# Mutating a minibinder against a Gigaspora LAGLIDADG endonuclease

The target is a LAGLIDADG endonuclease from Gigaspora, or possibly one domain of it: MSVNNAMMPLQGYIVWRSLATSTYEDITLEFVKNHLGLYYIKYMETFVIFTIPNVGEILNIRDGSTVTPNCFILFRREVRLCISSIGLRIGRTALSRHMSNIWQDLRINEPNLVDLFREVANNAARTFNDQRLRIRLIDGSHL

The starting design is an 86-residue minibinder: MSEEEEEELVEEVARDSLRLLENSAGAVRRVRSYLDYVAARFGLTNATYERIIRAAEEEAEELLASAKSRKYRAALRELLRELRRR

Predicted structure:
């Protein structure tokens, strides 16, 4: 029975300022892990579920690119989704700076999480390339 | 992982699937991404994966039976649709 989030260990946090306000308030986000090993982003008393996209979701990202995103870009995107889900707006430059620092900390303190992002990024890239090869073969069989 | 730890994980992940309703209107569509991630992270069997889905479905149906808000009911139906997707 886990209604008491005070038992979750803290793994790190993010401090940001909203560029949309006339006053610069520090917005404190914490990257936390509970006793079962599930990750959340904590904002005040709210815990936002943190997840990793599956390959299908990654392949549906539309950005005009001919390559799939790398593991850091996927991590940054997931954090941005969590921030958006709670209605916060954070400046792009401030977010990028903090994301770089947090990613470095995770590589040291949560290597298994970093490995999961690396693995799904690699799987998405492989699937993307396989799909392109299959499409070319189908087109050739019609000619 | 012990049976007791696995049961606690099943219950918490099922509950988190419902908590996606609190994140944003679009977050529910990501329930399968969340479950796939948990399964990969903890090395869950297909049987345990299905237990999570059943637990989440049961709680969602329970909430749907008593929910009054049209918006909340629609969100619960969307979650059930995603949980039941092949």
């Amino acid at each position: 029975m886990s209604v008491n989030n005070a038992m979750m260990p803290l793994q790190g946090y993010i401090v940001w300022r909203s560029l949309a306000t006339s006053t610069y308030e520090d917005i404190t986000l914490e990257f936390v892990k509970n006793h079962l090993g599930l990750y959340y982003i904590k904002y005040m008393e709210t815990f936002v579920i943190f997840t990793i996209p599956n390959v299908g979701e990654i392949l549906n990202i539309r950005d005009g690119s001919t390559v799939t995103p790398n593991c850091f870009i996927l991590f940054r995107r997931e954090v941005r989704l969590c921030i958006s889900s709670i209605g916060l707006r954070i400046g792009r430059t401030a977010l990028s700076r903090h994301m770089s620092n947090i990613w470095q900390d995770l590589r040291i303190n949560e290597p298994n999480l970093v490995d999961l992002f690396r693995e799904v990024a690699n799987n998405a890239a492989r699937t993307f390339n396989d799909q392109r090869l299959r499409i070319r073969l189908i087109d050739g069989s019609h000619l | 992982m012990s049976e007791e730890e696995e049961e606690e994980l099943v219950e918490e992940v099922a509950r988190d699937s419902l908590r996606l309703l609190e994140n944003s209107a679009g977050a529910v569509r990501r329930v399968r991404s969340y479950l796939d991630y948990v399964a990969a992270r903890f090395g869950l069997t297909n049987a345990t994966y299905e237990r999570i889905i059943r637990a989440a479905e049961e709680e969602a149906e329970e909430l749907l039976a008593s929910a009054k808000s049209r918006k909340y009911r629609a969100a619960l139906r969307e979650l059930l649709r995603e949980l039941r997707r092949r």

Two binder helices form the interface. Helix 1 lies across target L36, L38, Y40 and I49, a mostly hydrophobic surface of strands and loop. Helix 2 runs from the charged target residues E57 and E78, past the loop containing T51 and N54, to Y39 and L116.

All structures and outcomes here come from computation, and none from experiment. Each candidate is made from the running best, initially the starting design, and compared with it.

## Facing the target's strands

The first candidate carries R41Q in helix 2, and its predicted affinity is about the same. Arginine hydrogen-bonds to target Y39 and the G37 backbone, but also sits near the like-charged target K33. Glutamine keeps the backbone bond and the packing on target Y39 and L116, while binder V38 now reaches target L38. Losing one hydrogen bond may offset relief from the repulsion. The starting design stays.

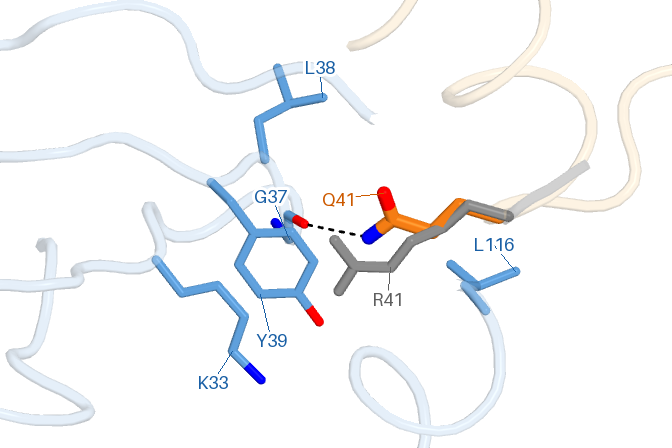
R41Q near target K33, G37, Y39 and L116, with the old side chain in gray, the new one in orange and target residues in blue. Here and below, any dashes link polar atoms that lie close in one sampled model; only those that persist from model to model count as bonds in the text.

Combining E8F and N23Y in helix 1 gives a much lower predicted affinity. E8 hydrogen-bonds to target H35 and rests against L36, while N23 only grazes target V48, I49 and S85. With both replaced by rings, the binder has no reliable placement. Added bulk could be responsible, but the pair does not reveal at which position.

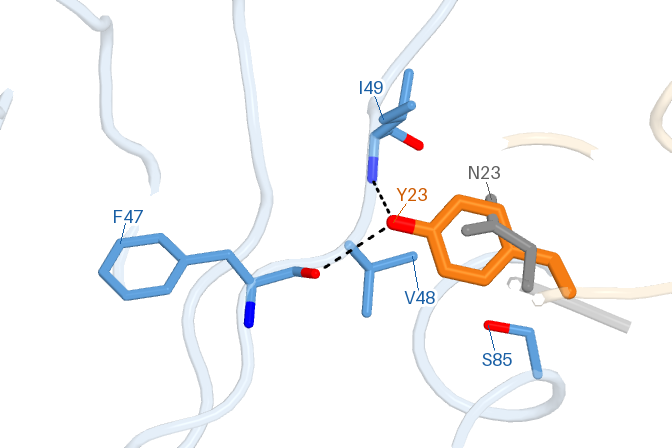
N23Y beside target F47, V48, I49 and S85.

With D16W, in the middle of helix 1, predicted affinity falls sharply. Aspartate hydrogen-bonds to target Y40 and packs against Y40 and I49. Tryptophan keeps that packing and adds target F47, but the bond disappears and the binder shifts. Binder E8 leaves target L36, and L9 and E12 leave target L38. A large side chain can apparently gain local contact at the expense of the rest of its helix.

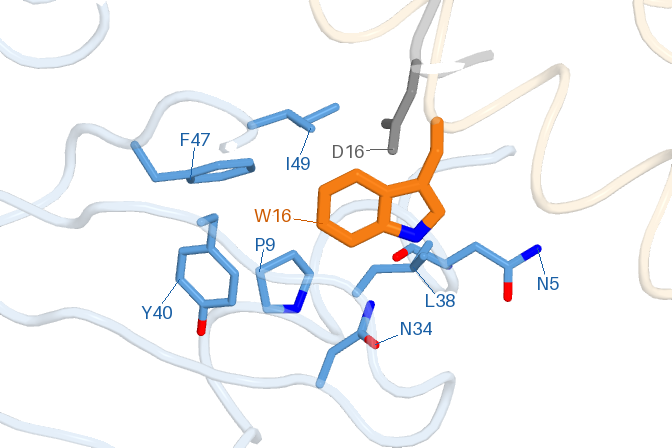
D16W among target L38, Y40, F47 and I49.

N23V, further along the same helix, lowers predicted affinity greatly. Where asparagine brushes the target, valine settles against target S85, so the contacts do not explain the drop. Valine's branched side chain is generally a poor fit for helices, which may contribute.

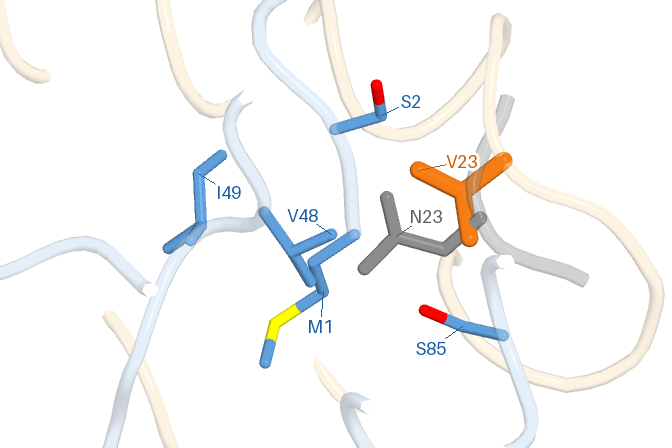
N23V near target V48, I49 and S85.

## Aromatic and polar contacts on both helices

The next candidate pairs Y34V with D36A in helix 2, and predicted affinity is far lower. Y34 lays its ring over target I49 and T51, and D36 hydrogen-bonds to target N54. The smaller replacements leave no dependable model of the complex. Valine offers less surface and alanine has no polar side chain, so either loss could matter.

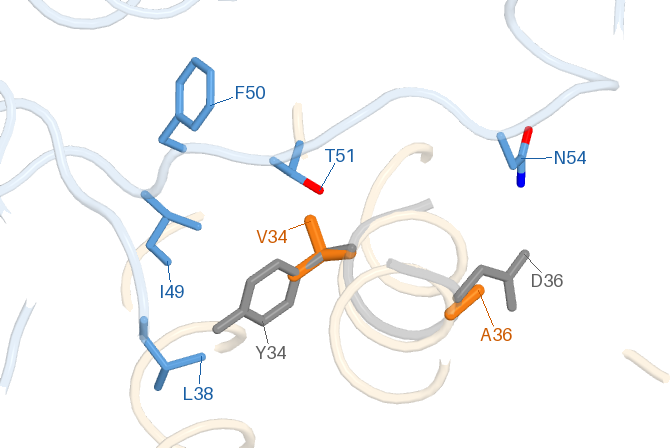
Y34V and D36A near target I49, T51 and N54, with the variant overlaid on the earlier design's pose.

R30N with S33I, earlier in helix 2, yields a lower predicted affinity. R30 forms salt bridges with target E57 and E78, despite the nearby target R77, and S33 hydrogen-bonds to target N54 and E57. Asparagine makes no lasting contact, and isoleucine merely leans on E57. The binder moves, and its R41 loses target L116. This polar patch seems to prefer charged and hydrogen-bonding partners, though the two effects cannot be separated.

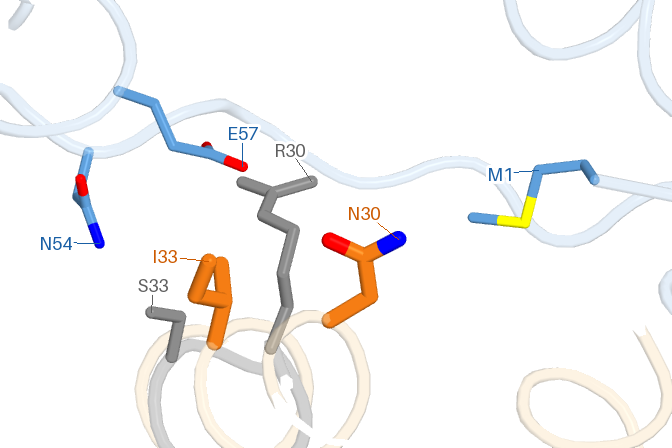
S33I and R30N near target N54 and E57, with the old binder overlaid on the new pose.

For E12D and R15L together, in helix 1, predicted affinity drops steeply. E12 packs on target L36 and L38, whereas R15 has no consistent target contact. The candidate finds no convincing docked position. Aspartate keeps the charge but is one carbon shorter, so it may cover the leucines less well; an effect of R15L remains possible.

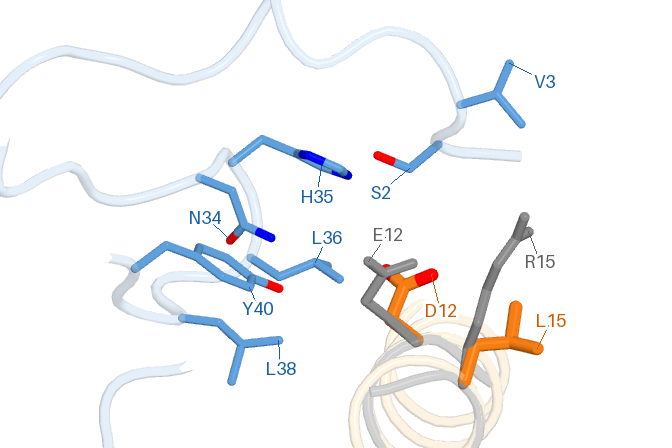
E12D and R15L near target L36, L38 and Y40, with the variant overlaid on the earlier design's pose.

Y34F and R41F put two phenylalanines on helix 2, and predicted affinity is much lower. F34 still covers target I49 and T51. F41 touches target Y39, N112 and L116, and binder Y37 gains target Y39, but arginine's hydrogen bonds to target G37 and Y39 are gone. Since glutamine at 41 keeps one bond and is tolerated, having none may be costly. The missing hydroxyl at 34 could also be responsible.

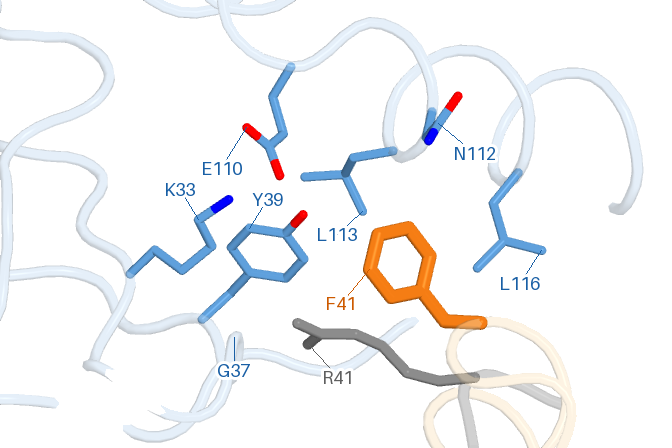
R41F among target G37, Y39, N112 and L116.

A candidate joining D16W with F42R, in helix 2, also has a far lower predicted affinity. Tryptophan again trades the bond to target Y40 for broader packing. Position 42 gives up target G37 and L38 to touch L36 and hydrogen-bond to the H35 backbone. The binder shifts, gaining contacts through its E12, R19 and N23 but losing those of E8 and L9. D16W alone causes a large drop, so the share due to F42R is unclear.

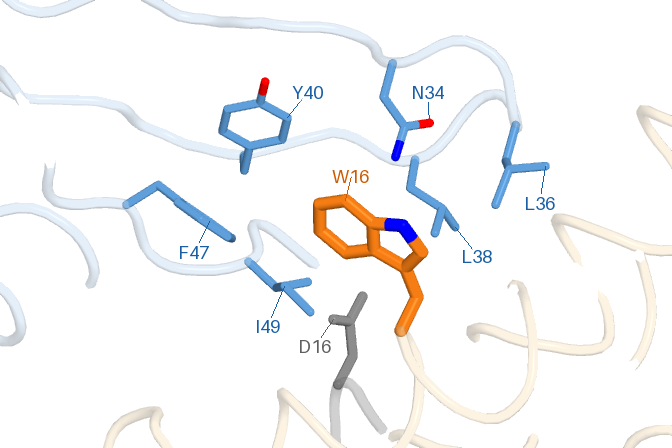
D16W beside target L38, Y40, F47 and I49.

## The rim near target H35 and N54

E8A in helix 1 and R29Q in helix 2 together raise predicted affinity. Alanine gives up glutamate's hydrogen bond to target H35 but still touches L36. Glutamine packs against target E57, where arginine had no persistent contact. The H35 bond thus looks dispensable, as exposed hydrogen bonds often are because water competes for them. Neither mutation can be credited alone, and both enter the new running best.

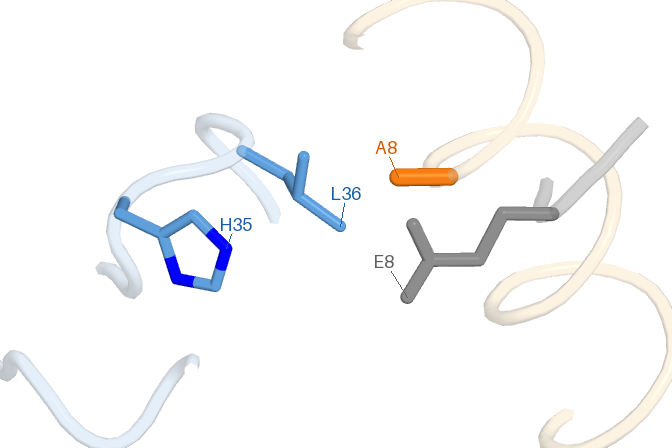
E8A next to target H35 and L36.

Adding R32D in helix 2 takes predicted affinity higher again. Both arginine and aspartate only skim target N54, so direct contacts do not account for the gain. An indirect effect on the helix or its surroundings is possible. The running best now carries E8A, R29Q and R32D.

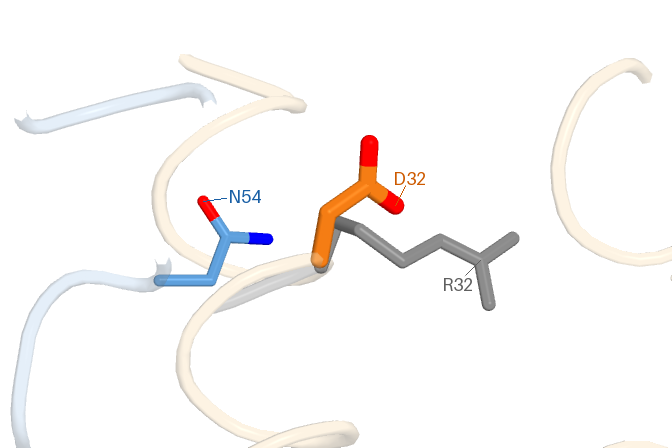
R32D near target N54.

## Packing on target L36, L38 and T51

With Y37M and F42V in helix 2, predicted affinity is much lower. Y37 spans target T51, I52 and L116, and F42 covers target L36, G37 and L38. Methionine makes only glancing contact, and valine retains just L36. The binder moves, and its R41 loses its packing on target Y39 and L116. The two rings probably help seat this end of the helix, though their separate contributions are unknown.

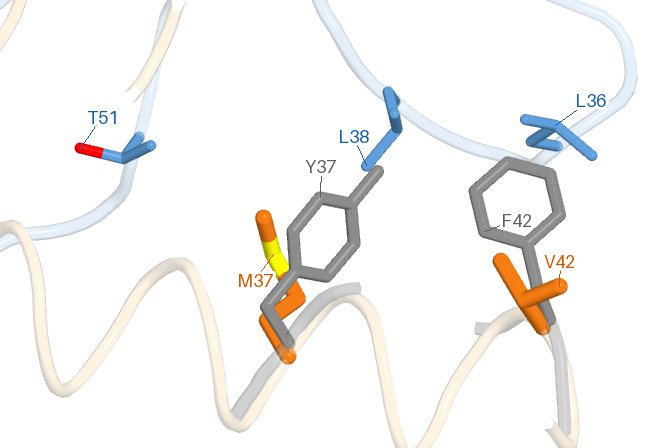
Y37M and F42V near target L36, L38 and T51, with the old binder overlaid on the new pose.

Y34A alone sends predicted affinity far lower. It removes the ring lying on target I49 and T51, and no trustworthy pose remains. This isolates Y34 as important, and suggests that Y34V could have been enough to cause the earlier drop with D36A.

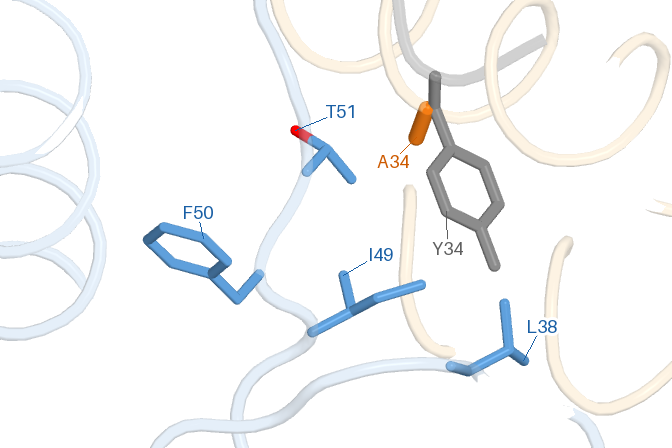
Y34A facing target L38, I49, F50 and T51.

L9F, early in helix 1, leaves predicted affinity essentially unchanged. Phenylalanine rests on target L38 as leucine does, while binder A8 and F42 lose touch with target L36. The larger group appears to fit without adding anything useful, and the running best keeps L9.

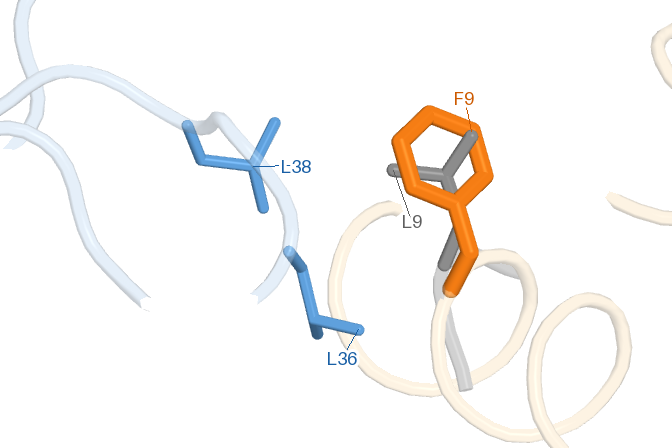
L9F beside target L36 and L38.

Predicted affinity is lower for the neighboring mutation A8F. Both side chains touch target L36, so the ring finds no new partner, and the contacts offer no clear cause. Much of it may remain exposed to water. Along with the earlier candidate containing E8F, this argues against a ring here.

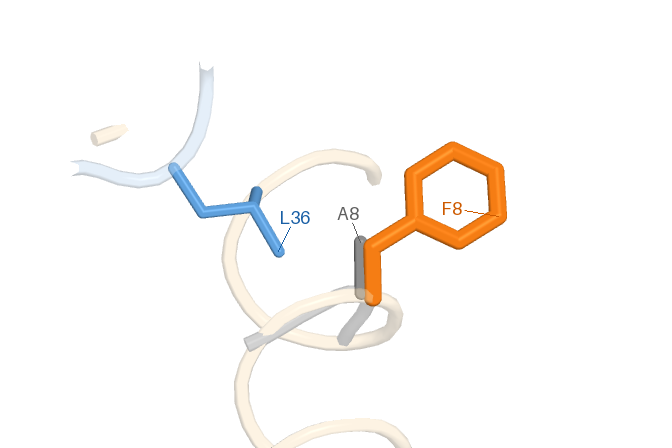
A8F next to target L36.

## Across target Y39, T51 and E57

D32K combined with Y37F makes little difference to predicted affinity. Lysine, like aspartate, hardly reaches target N54. Phenylalanine preserves tyrosine's packing on target T51, I52 and L116 and adds Y39 and L113, while binder Q29 gains a hydrogen bond to target N54. The ring at 37 seems to matter more than its hydroxyl. Unless the mutations offset each other, tolerance of lysine also argues against a simple charge explanation for R32D. Neither is carried forward.

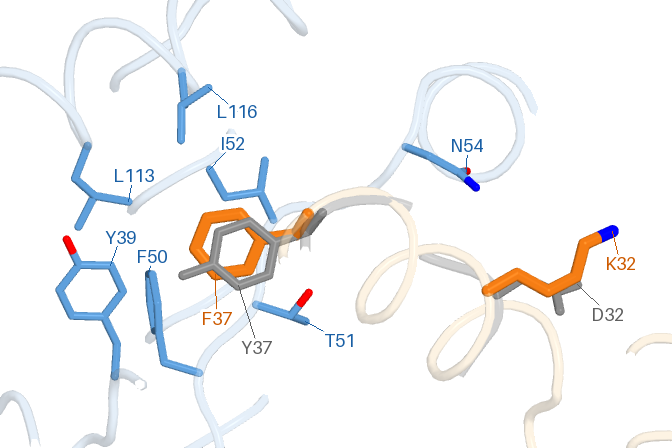
Y37F and D32K near target Y39, T51, I52, N54 and L116.

With R41Y, predicted affinity holds about level. Tyrosine loses the bond to the target G37 backbone and the repulsion from K33, but still hydrogen-bonds to target Y39 and extends its packing to N112 and L113. The backbone of binder Y34 gains a bond to target T51, and binder F42 loses target L36. A ring can therefore fit at 41, and all the tolerated residues there make a hydrogen bond. R41 stays.

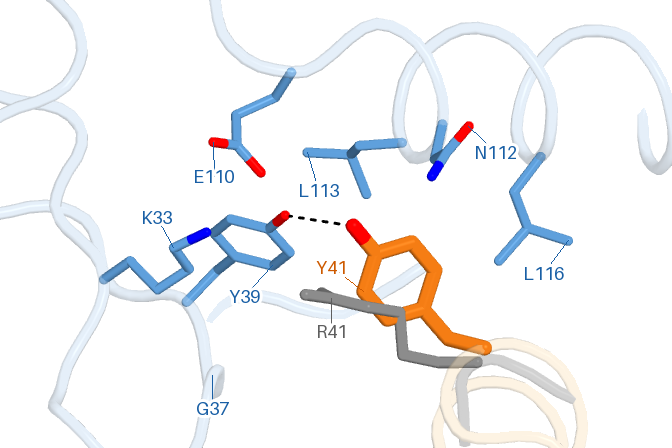
R41Y among target Y39, N112, L113 and L116.

Pairing L9F with L20F in helix 1 lowers predicted affinity. F20 adds target T51 to leucine's contact with I49, and binder R19 bonds to the target F47 backbone. However, F9 now only brushes target L36 and L38, and binder A8 and F42 again lose target L36. Since L9F alone is neutral, the loss likely comes from L20F or the combination, perhaps because the extra bulk loosens the start of the helix.

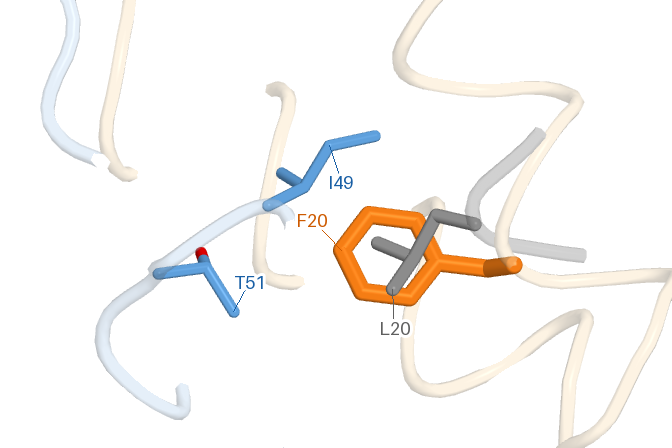
L20F against target I49 and T51.

Q29E in helix 2 gives much the same predicted affinity. Glutamate keeps glutamine's packing on target E57 and adds a hydrogen bond to target N60, but brings a negative charge close to E57. The two effects may cancel, and Q29 is retained.

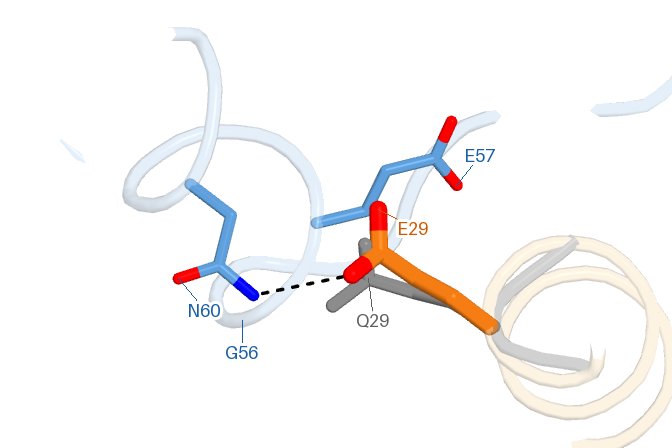
Q29E near target G56, E57 and N60.

## What this target wants from a binder

The overall best design carries E8A, R29Q and R32D. Its interface is modelled with confidence, and its predicted affinity is much higher than that of the starting design.

Final sequence: MSEEEEEALVEEVARDSLRLLENSAGAVQRVDSYLDYVAARFGLTNATYERIIRAAEEEAEELLASAKSRKYRAALRELLRELRRR

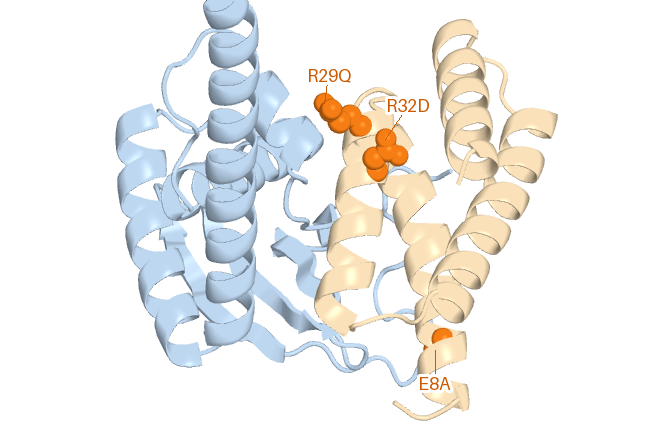
The final complex, with the target in pale blue, the binder in pale orange and side chains that differ from the start as orange spheres.

On helix 2, the predictions favor an aromatic face. The clearest case is Y34 over target I49 and T51. Tyrosine or phenylalanine at 37, against target T51, I52 and L116, and F42, against target L36 and L38, are supported by paired mutations only. Position 41 accepts arginine, glutamine or tyrosine, each able to pack and hydrogen-bond near target Y39. At the polar patch, the predictions favor keeping R30 for target E57 and E78, and S33 and D36 for target N54, again on evidence from pairs.

On helix 1, they favor moderate size: D16 bonded to target Y40, L20 on target I49, and L9, E12 and V13 along target L38. The gains arise at the rim, from A8 with Q29 and from D32, for reasons the contacts only partly explain.

The predictions advise against shrinking the rings of helix 2, replacing N23 with valine, or adding large aromatics at 8, 16 and probably 20. On this surface, extra contacts for one side chain are a poor guide unless the rest of the binder stays seated.